Questions on a nanobody and the muconolactone isomerase domain

How does a binder hold a surface patch that is largely greasy, built partly from very small side chains, and yet has charged residues set among the greasy ones? Oily side chains can shelter from water there, but each must suit the space available, and any charge needs a suitable partner. The target is a muconolactone isomerase domain-containing protein from Actinomycetota, and the binder is a nanobody, a single antibody domain of 114 residues. Binding effects and structures in this document are computed inferences, not observations.

The target sequence is: MNSYMVVATFKDGVTQEEIRELIPAEQAQAKVLEEKGLLGVIKVAMPRRTVFIEAFAQDETDLASTIASLPLAKLWDLEFFATTPPAGTLPQ

The starting nanobody sequence is: QVQLQESGGGLVQAGGSLRLSCAASGSTSGIDKMGWYRQAPGKQREFVAISYLDIKLRAGSVKGRFTISRDNAKNTVYLQMNSLEPEDTAVYYCNVNRGGVNYWGQGTQVTVSA

Modelled complex:
């Protein structure tokens, strides 16, 4: 299982009403994915119209499937980074 | 069972643009993912972008300079590469997933001169 940070930016022209209409379904699906261990931390930076999504998948194909299941995904331009824990000491 | 043909690579100056194409042929029904990877000399192959269903994902390393698009009628995926930098120099490979099986193109060389 690999770790990713997904950066989801709302496409130009997407309205607050479109987003608001999908929020209940988005929250429900995000909870399902979190309970499966496929999503982690989600942070929103709305002045920049951006959502940061920690995700876990076997590869980029599975990552795409997981993100595609979110109702808001069709409204996003999506970038991702493969991530690792910060450099640090192993437990002694 | 799936054959992939990349085209559109070449030599370009920094700041320039190229458009890569990859046409899939053979047993193409059931292709769900089409995407691009690249490999620079002495480095591991890295993910560039994927088109899957209604979404497109790209690696943050291309910082919105690259755009993936897809023509499902032609089973063809494109990579529009803008604002090219010397660090983008690599062999670019088309990748298609059909039924869980990955297929790879032969690769097309992209060289960005300073």
């Amino acid at each position: 299982m690999n770790s990713y940070m997904v950066v989801a930016t709302f496409k130009d022209g997407v309205t607050q009403e479109e987003i608001r209409e999908l929020i209940p379904a988005e929250q429900a699906q995000a909870k399902v994915l979190e309970e499966k261990g496929l999503l982690g931390v989600i942070k929103v930076a709305m002045p920049r119209r951006t959502v940061f999504i920690e995700a876990f998948a076997q590869d980029e194909t599975d990552l795409a499937s997981t993100i595609a299941s979110l109702p808001l995904a069709k409204l996003w331009d999506l970038e991702f980074f493969a991530t690792t824990p910060p450099a640090g000491t192993l437990p002694q | 069972q799936v054959q992939l043909q990349e085209s559109g690579g070449g030599l370009v100056q920094a700041g320039g643009s190229l458009r890569l194409s990859c046409a899939a042929s053979g047993s193409t029904s059931g292709i769900d993912k089409m995407g691009w990877y690249r490999q620079a000399p002495g480095k591991q192959r890295e993910f560039v972008a994927i088109s899957y269903l209604d979404i497109k994902l790209r690696a943050g390393s291309v910082k919105g300079r690259f755009t993936i698009s897809r023509d499902n009628a032609k089973n063809t995926v494109y990579l529009q590469m803008n604002s090219l930098e010397p660090e983008d120099t690599a062999v670019y490979y088309c990748n298609v997933n059909r039924g869980g099986v990955n297929y790879w193109g032969q690769g097309t060389q992209v060289t960005v001169s300073a």

Residues are numbered sequentially along each chain shown, not by an antibody numbering scheme. On the target, the site combines helical residues, among them Thr61, Ala64, Ser65, Ile67, Ala68 and Lys74, with strand residues Leu78, Glu79, Phe80 and Phe81. Most of the starting binder's modelled contacts come from its second loop, CDR2. There, Ile50, Tyr52, Ile55 and Leu57 lie over the greasy patch, while Arg58 forms a salt bridge with target Glu79. Lys33 in CDR1 hydrogen-bonds to target Thr61, and framework residues Phe47 and Gly60 meet the strand at Phe80. This starting design is the first parent sequence. A mutation is carried forward only when its trial yields a new parent.

What happens in the first trial, when Y52R and A59I are made together in CDR2 of the starting design? The pair is predicted to destabilize the complex by a large margin, so the parent sequence stays as it is. In the parent, binder Tyr52 lies against target Ala64, Ser65 and Ala68, while Ala59 only grazes Phe80. The prediction gives no trustworthy placement for either new side chain. Putting a charged arginine in place of an aromatic ring beside two alanines may be part of the trouble, but the trial cannot separate it from A59I.

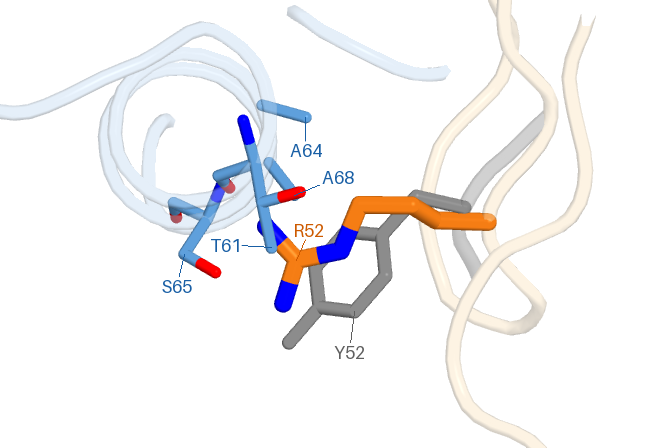
Y52R laid onto the earlier design's pose, with the old side chain gray, the new one orange, and target Thr61, Ala64, Ser65 and Ala68 blue. Dashes in these pictures mark polar contacts in a single prediction; a bond that most other predictions lack is treated as absent in the text.

What does I55Y, a single mutation in CDR2, do to the same parent sequence? It is far inferior by the score, and isoleucine is kept. Binder Ile55 sits among target Ala64, Ile67, Ala68, Ala73 and Leu78, an almost wholly greasy setting. Where Tyr55 would go is not reliably predicted. The likely reason is size: tyrosine is bulkier than isoleucine and also brings a polar hydroxyl group.

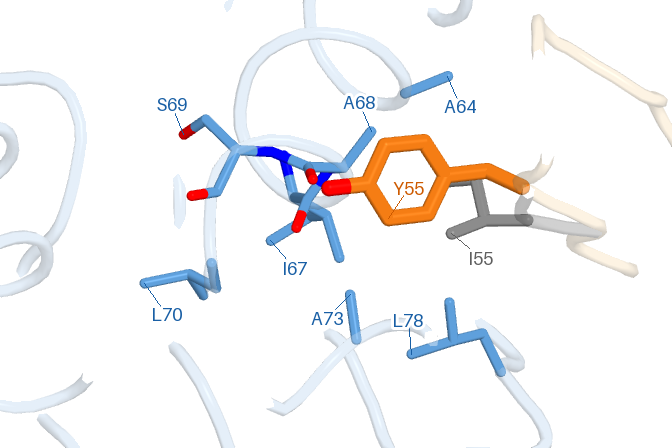
I55Y laid onto the earlier design's pose, with target Ala64, Ile67, Ala68, Ser69, Leu70, Ala73 and Leu78.

Can two aromatic residues serve at once, with K33Y in CDR1 and I50W in CDR2? Together they are predicted to diminish binding greatly, and neither is carried forward. The parent's Lys33 hydrogen-bonds to target Thr61 and rests against it, while Ile50 touches Ala64. Neither replacement has a dependable modelled position. Tryptophan is much larger than isoleucine, so crowding near residue 50 is a possible cause, but this result alone does not show which mutation does the harm.

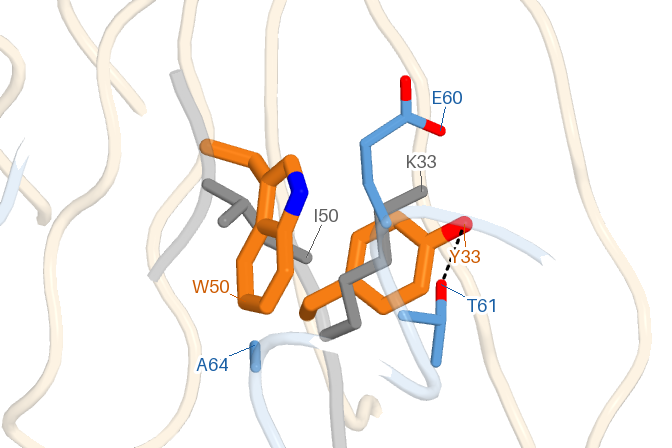
K33Y and I50W, with target Glu60, Thr61 and Ala64.

How does the parent sequence respond to K56L, a change from a charged to a greasy residue in CDR2? The two are about equal by the score, so lysine remains. Before and after the mutation, residue 56 merely brushes target Leu78. With so slight a contact on either side of the change, it is reasonable to infer that this position has little direct hold on the target. Extra greasiness brings no predicted gain here.

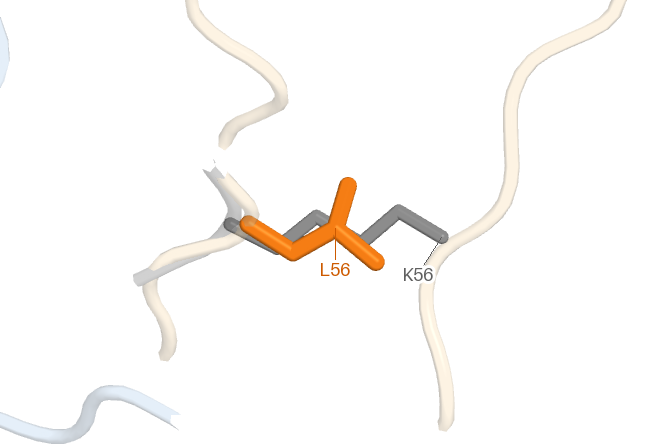
K56L, with no target residue close enough to be drawn.

What if CDR2 becomes more polar through L53N and I55D together? The double mutant is inferior by the score, plainly though not drastically, and the parent sequence is unchanged. Leu53 has only a marginal contact with target Ala68, whereas Ile55 is surrounded by Ala64, Ile67, Ala68, Ala73 and Leu78. The prediction leaves the positions of both new residues uncertain. A negative charge at residue 55 would find poor company among those greasy side chains, which may explain the loss, although L53N could contribute.

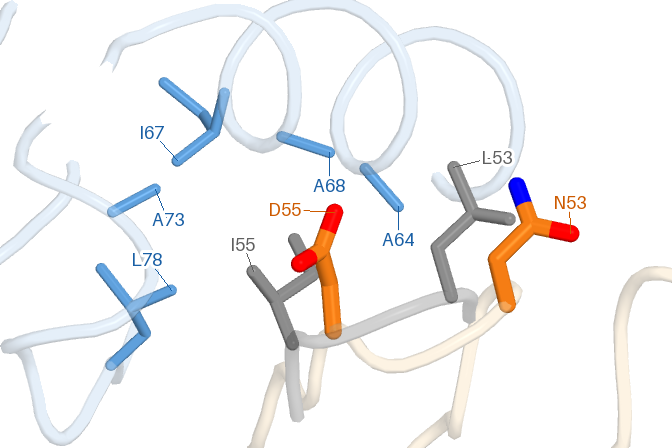
L53N and I55D laid onto the earlier design's pose, with target Ala64, Ile67, Ala68, Ala73 and Leu78.

And what is the effect of L57K, which places a positive charge further along CDR2? The mutation is predicted to destabilize the complex severely, so Leu57 is retained. In the parent it rests on target Leu63, Ala64, Leu78 and Phe80, all of them nonpolar. The modelled location of Lys57 cannot be relied on. The probable cost is that of pressing a charged group into a greasy area, where it would lose favorable contact with water.

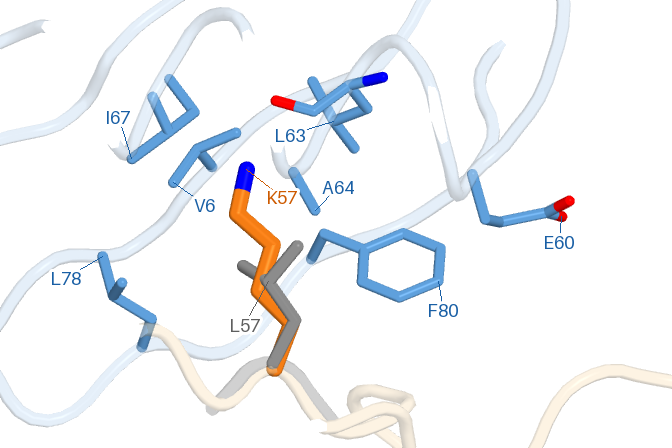
L57K laid onto the earlier design's pose, with target Val6, Glu60, Leu63, Ala64, Ile67, Leu78 and Phe80.

Suppose K33Y returns, this time with A59V in CDR2 and with Ile50 left alone: how does this pair compare with the parent? It is far superior by the score, and both mutations enter the new parent sequence. Tyr33 gives up the lysine's hydrogen bond to target Thr61 but still lies against that residue. Val59 rests on Phe80, which Ala59 only grazed, and the unchanged Ile50 now also reaches Thr61. The fuller greasy contact at residue 59 is a plausible source of the gain, as is the tyrosine ring, but the two are not tested apart.

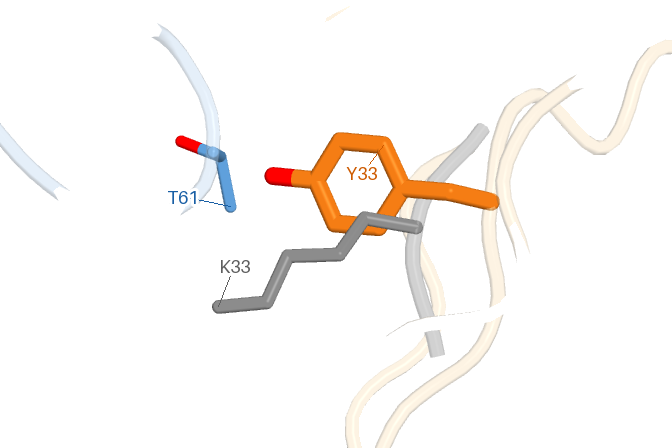
K33Y, with target Thr61.

With Tyr33 and Val59 now in the parent sequence, what do I50L and D54S do together in CDR2? They are predicted to diminish binding sharply, and both are dropped. The parent's Ile50 touches target Thr61 and Ala64, and its Asp54 lies against Lys74. Neither substitute is placed with any certainty. D54S removes a negative charge close to the target's positive lysine, which may hurt. I50L keeps the greasy character but changes the side chain's shape, and its share of the loss is unknown.

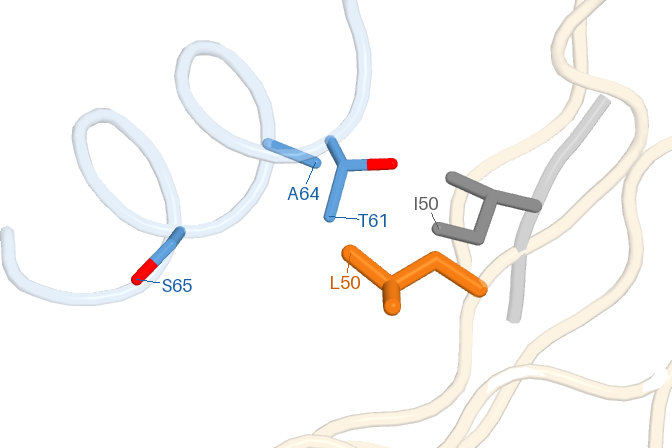
I50L, with target Thr61, Ala64 and Ser65.

Isoleucine and valine are close relatives, so what does the single mutation I55V do? By the score it is far inferior to the parent sequence, and Ile55 stays. The isoleucine reaches target Ala64, Ile67, Ala68, Ala73 and Leu78, while Val55 keeps only Ala68 and Ala73. Binder Ile50 also loses its contact with Thr61. Valine is equally greasy but smaller, so the inference is that it leaves part of this patch uncovered. Taken with I55Y, the result suggests that size matters here in both directions.

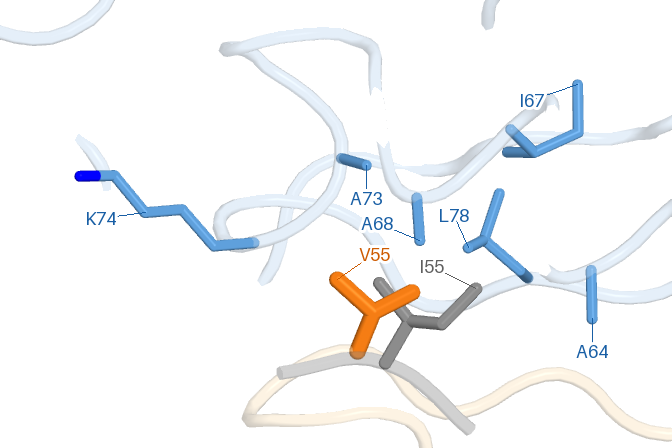
I55V, with target Ala64, Ile67, Ala68, Ala73, Lys74 and Leu78.

What follows when the new CDR1 tyrosine is itself replaced, by Y33V alone? The complex is predicted to be heavily destabilized, and Tyr33 is kept. Val33 still touches target Thr61, so the direct contact survives in name. Elsewhere, binder Ile50 loses Thr61, Ile55 loses Ile67, and Arg58 no longer rests against Glu79. Valine is much smaller than tyrosine and has no ring, so it probably supports this edge of the interface less well.

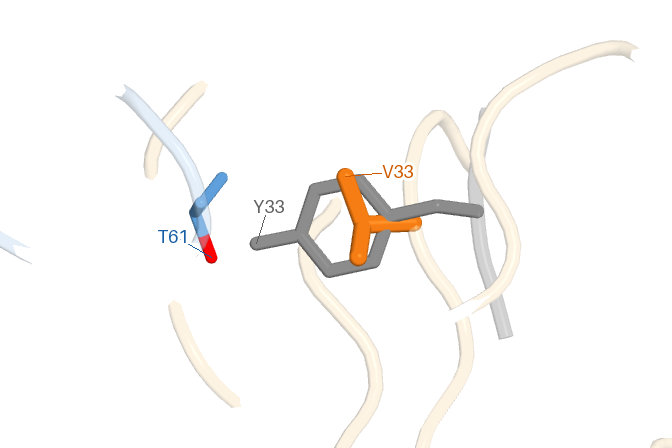
Y33V, with target Thr61.

Is a greasy side chain acceptable at CDR2 residue 58, as in R58L? The mutation is predicted to diminish binding by a wide margin, leaving the parent sequence intact. Arg58 forms a salt bridge with target Glu79 and rests against it, while its backbone hydrogen-bonds to the backbones of Leu78 and Phe80. For Leu58 there is no firm prediction of position. Leucine has no charge to offer Glu79, and the lost charge pairing is the simplest explanation.

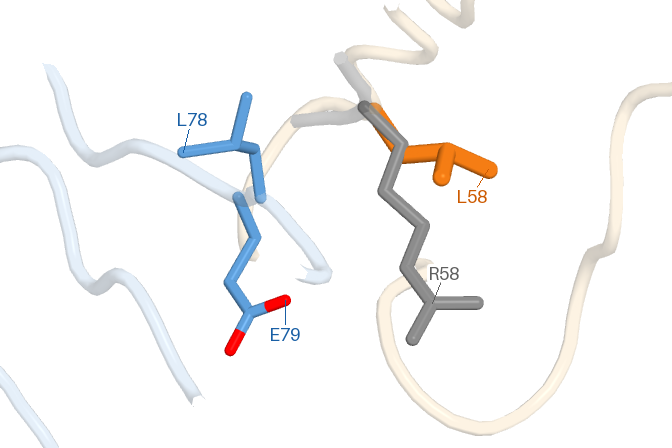
R58L laid onto the earlier design's pose, with target Leu78 and Glu79.

What if residue 58 becomes histidine while its neighbor changes too, in K56Q with R58H? The pair is far inferior by the score, and the parent sequence is kept. Lys56 merely skims target Leu78, whereas Arg58 has the salt bridge to Glu79 and the backbone bonds to Leu78 and Phe80. Neither new side chain settles into a believable position. Histidine is shorter than arginine and usually less fully charged, so a weaker match to Glu79 is likely, though K56Q is not ruled out as a contributor.

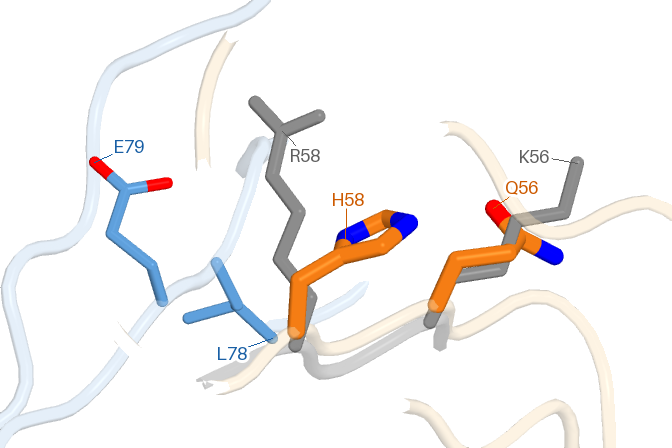
K56Q and R58H laid onto the earlier design's pose, with target Leu78 and Glu79.

Would a small polar residue do instead, as in R58N alone? It is predicted to destabilize the complex greatly, and Arg58 remains. The contacts at stake are the same: the salt bridge to target Glu79 and the backbone bonds to Leu78 and Phe80. The modelling gives no clear position for Asn58. Asparagine is polar but uncharged and shorter than arginine, which suggests that polarity alone is not enough opposite a glutamate.

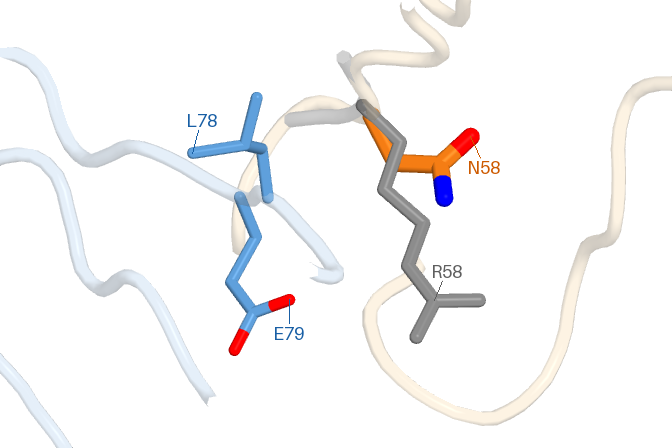
R58N laid onto the earlier design's pose, with target Leu78 and Glu79.

Returning to CDR2 residue 56, what does K56T do on its own? It is predicted to boost binding, a plain gain, and Thr56 joins Tyr33 and Val59 in the parent sequence. The contacts do not explain this. Thr56 touches target Leu78 as lightly as Lys56 did, and binder Ile55 even loses Ala64 and Ile67. Loss of the lysine's charge is not a sufficient account either, since K56L removed that charge, in an earlier parent, without a gain.

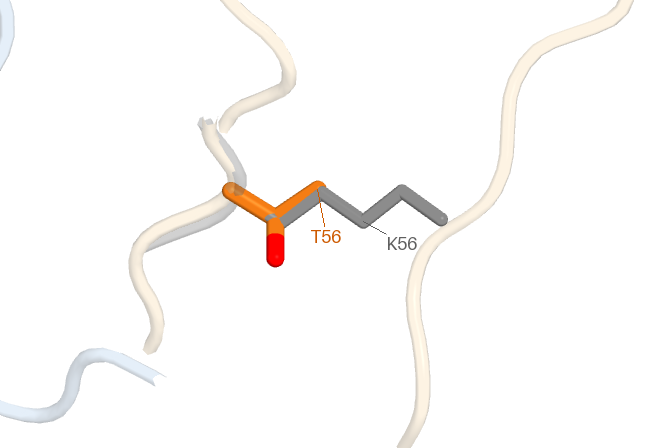
K56T, with no target residue close enough to be drawn.

How does the parent fare when L53G in CDR2 is joined by G99R in CDR3? The double mutant is superior by the score, again by a plain margin, and both mutations are carried forward. Leu53 only skimmed target Ala68, and Gly53 has no lasting contact with the target. Residue 99 has none either, as glycine or as arginine. The visible change is at unchanged Tyr52, which gains a hydrogen bond to target Ser65. That may help, but neither mutation can be given the credit alone.

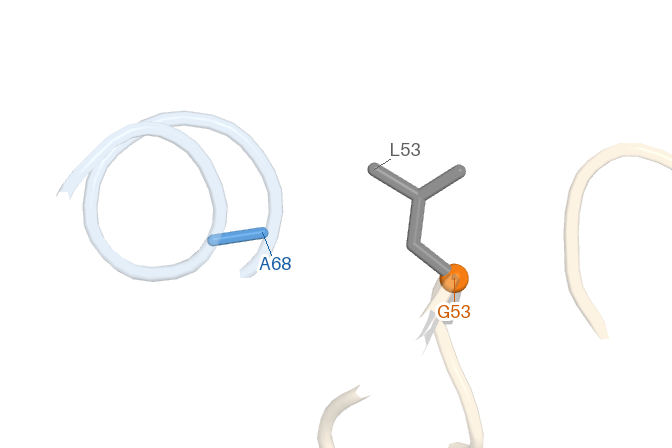
L53G, with target Ala68.

Next, what do Y33F in CDR1 and I50P in CDR2 do to this parent sequence? Binding is predicted to diminish severely, so Tyr33 and Ile50 are restored. The tyrosine rests on target Thr61, and the isoleucine on Thr61 and Ala64. No confident arrangement emerges for either replacement. Proline stiffens the backbone and is a poor stand-in for isoleucine, so it is a reasonable suspect. Whether phenylalanine would do at residue 33 stays open.

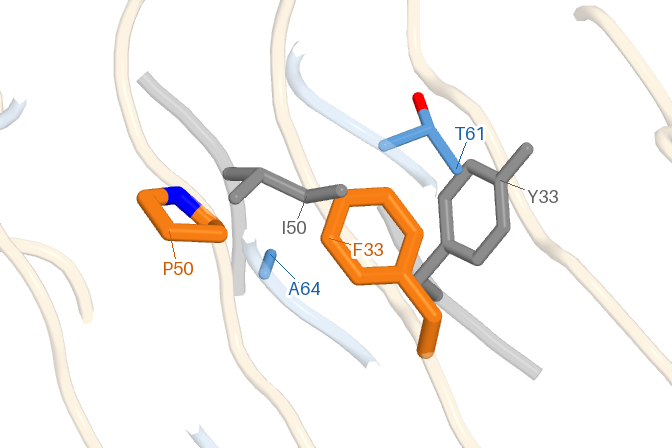
Y33F and I50P, with target Thr61 and Ala64.

What is the result of trimming two CDR2 side chains at once, with Y52V and I55S? The complex is predicted to be strongly destabilized, and the parent sequence stands. Tyr52 covers target Ala64, Ser65 and Ala68 and hydrogen-bonds to Ser65, while Ile55 rests on Ala68, Ala73 and Leu78. The new residues have no well-defined modelled contacts. Both are smaller than what they replace, and serine is also polar, so lost greasy cover is a likely cause. The two losses cannot be weighed separately.

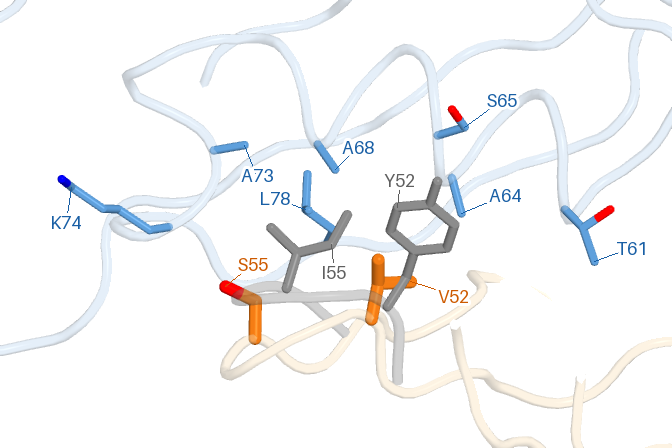
Y52V and I55S laid onto the earlier design's pose, with target Thr61, Ala64, Ser65, Ala68, Ala73, Lys74 and Leu78.

What if two earlier changes are partly undone, with T56K and V59A together? This version is inferior by the score, by a plain margin, and is not adopted. Lys56 brushes target Leu78 just as Thr56 does, and Ala59 still rests against Phe80, as Val59 does. The listed contacts therefore show little reason for the drop. Alanine offers less greasy surface than valine, which may matter, but the return of lysine at residue 56 could matter as well.

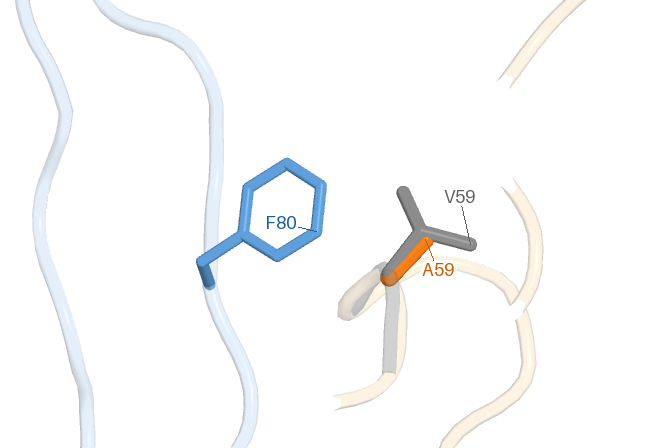
V59A, with target Phe80.

And how do Y33N in CDR1 and V59F in CDR2 perform as a pair? They are predicted to destabilize the complex by a large margin, and the parent sequence is retained. Asn33 has only a faint contact with target Thr61, where Tyr33 had a firmer one. Phe59 still lies against Phe80, and binder Ile55 regains Ala64. Those contacts evidently do not make up for the loss. The small, polar asparagine is a likely weak point, but the bulk of Phe59 may also cost something.

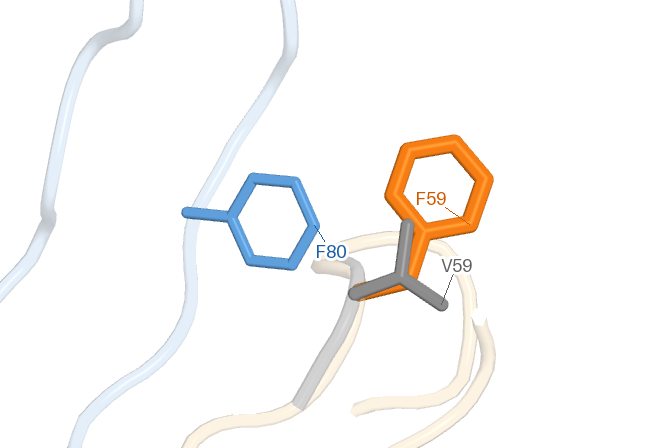
V59F, with target Phe80.

The best design overall is therefore the parent sequence that emerged from the trial of L53G with G99R. It carries K33Y, L53G, K56T, A59V and G99R, and by the score it is far superior to the starting design.

The final nanobody sequence is: QVQLQESGGGLVQAGGSLRLSCAASGSTSGIDYMGWYRQAPGKQREFVAISYGDITLRVGSVKGRFTISRDNAKNTVYLQMNSLEPEDTAVYYCNVNRRGVNYWGQGTQVTVSA

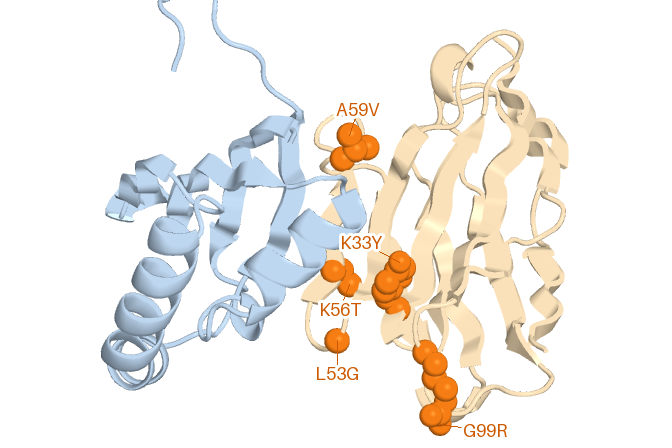
The whole final complex, with the target pale blue, the binder pale orange, and the side chains that differ from the start shown as orange spheres.

What, then, does this target want from a binder? The predictions favor a CDR2 that covers the greasy patch closely. Residue 55 should be isoleucine: valine and tyrosine each fail alone, and aspartate and serine fail in company. Residue 57 should be greasy, since lysine there is heavily penalized, though no other replacement is tested. Residue 58 should be arginine, facing target Glu79, because leucine and asparagine each fail alone and histidine fails alongside K56Q. In the final model the salt bridge to Glu79 is made by framework Lys63, while Arg58 still rests against that glutamate and keeps its backbone bonds to Leu78 and Phe80.

Around this core, the predictions favor tyrosine at residue 33, against target Thr61. Valine is clearly worse there, while asparagine and phenylalanine are seen only in losing pairs. Valine at residue 59, against Phe80, belongs to every improved design, but its own share is never isolated. Keeping Ile50 and Tyr52 is the cautious choice, since every change at either position comes within a losing pair. Framework residues Phe47 and Gly60 also meet the strand, but they are not tested.

Residue 56 favors threonine for reasons the contacts do not reveal, and the benefit of Gly53 with Arg99 is known only for the two together. The main things to avoid are a charge pressed into the greasy patch at residue 57, and probably at residue 55, a side chain too large or too small at residue 55, and the loss of arginine opposite Glu79.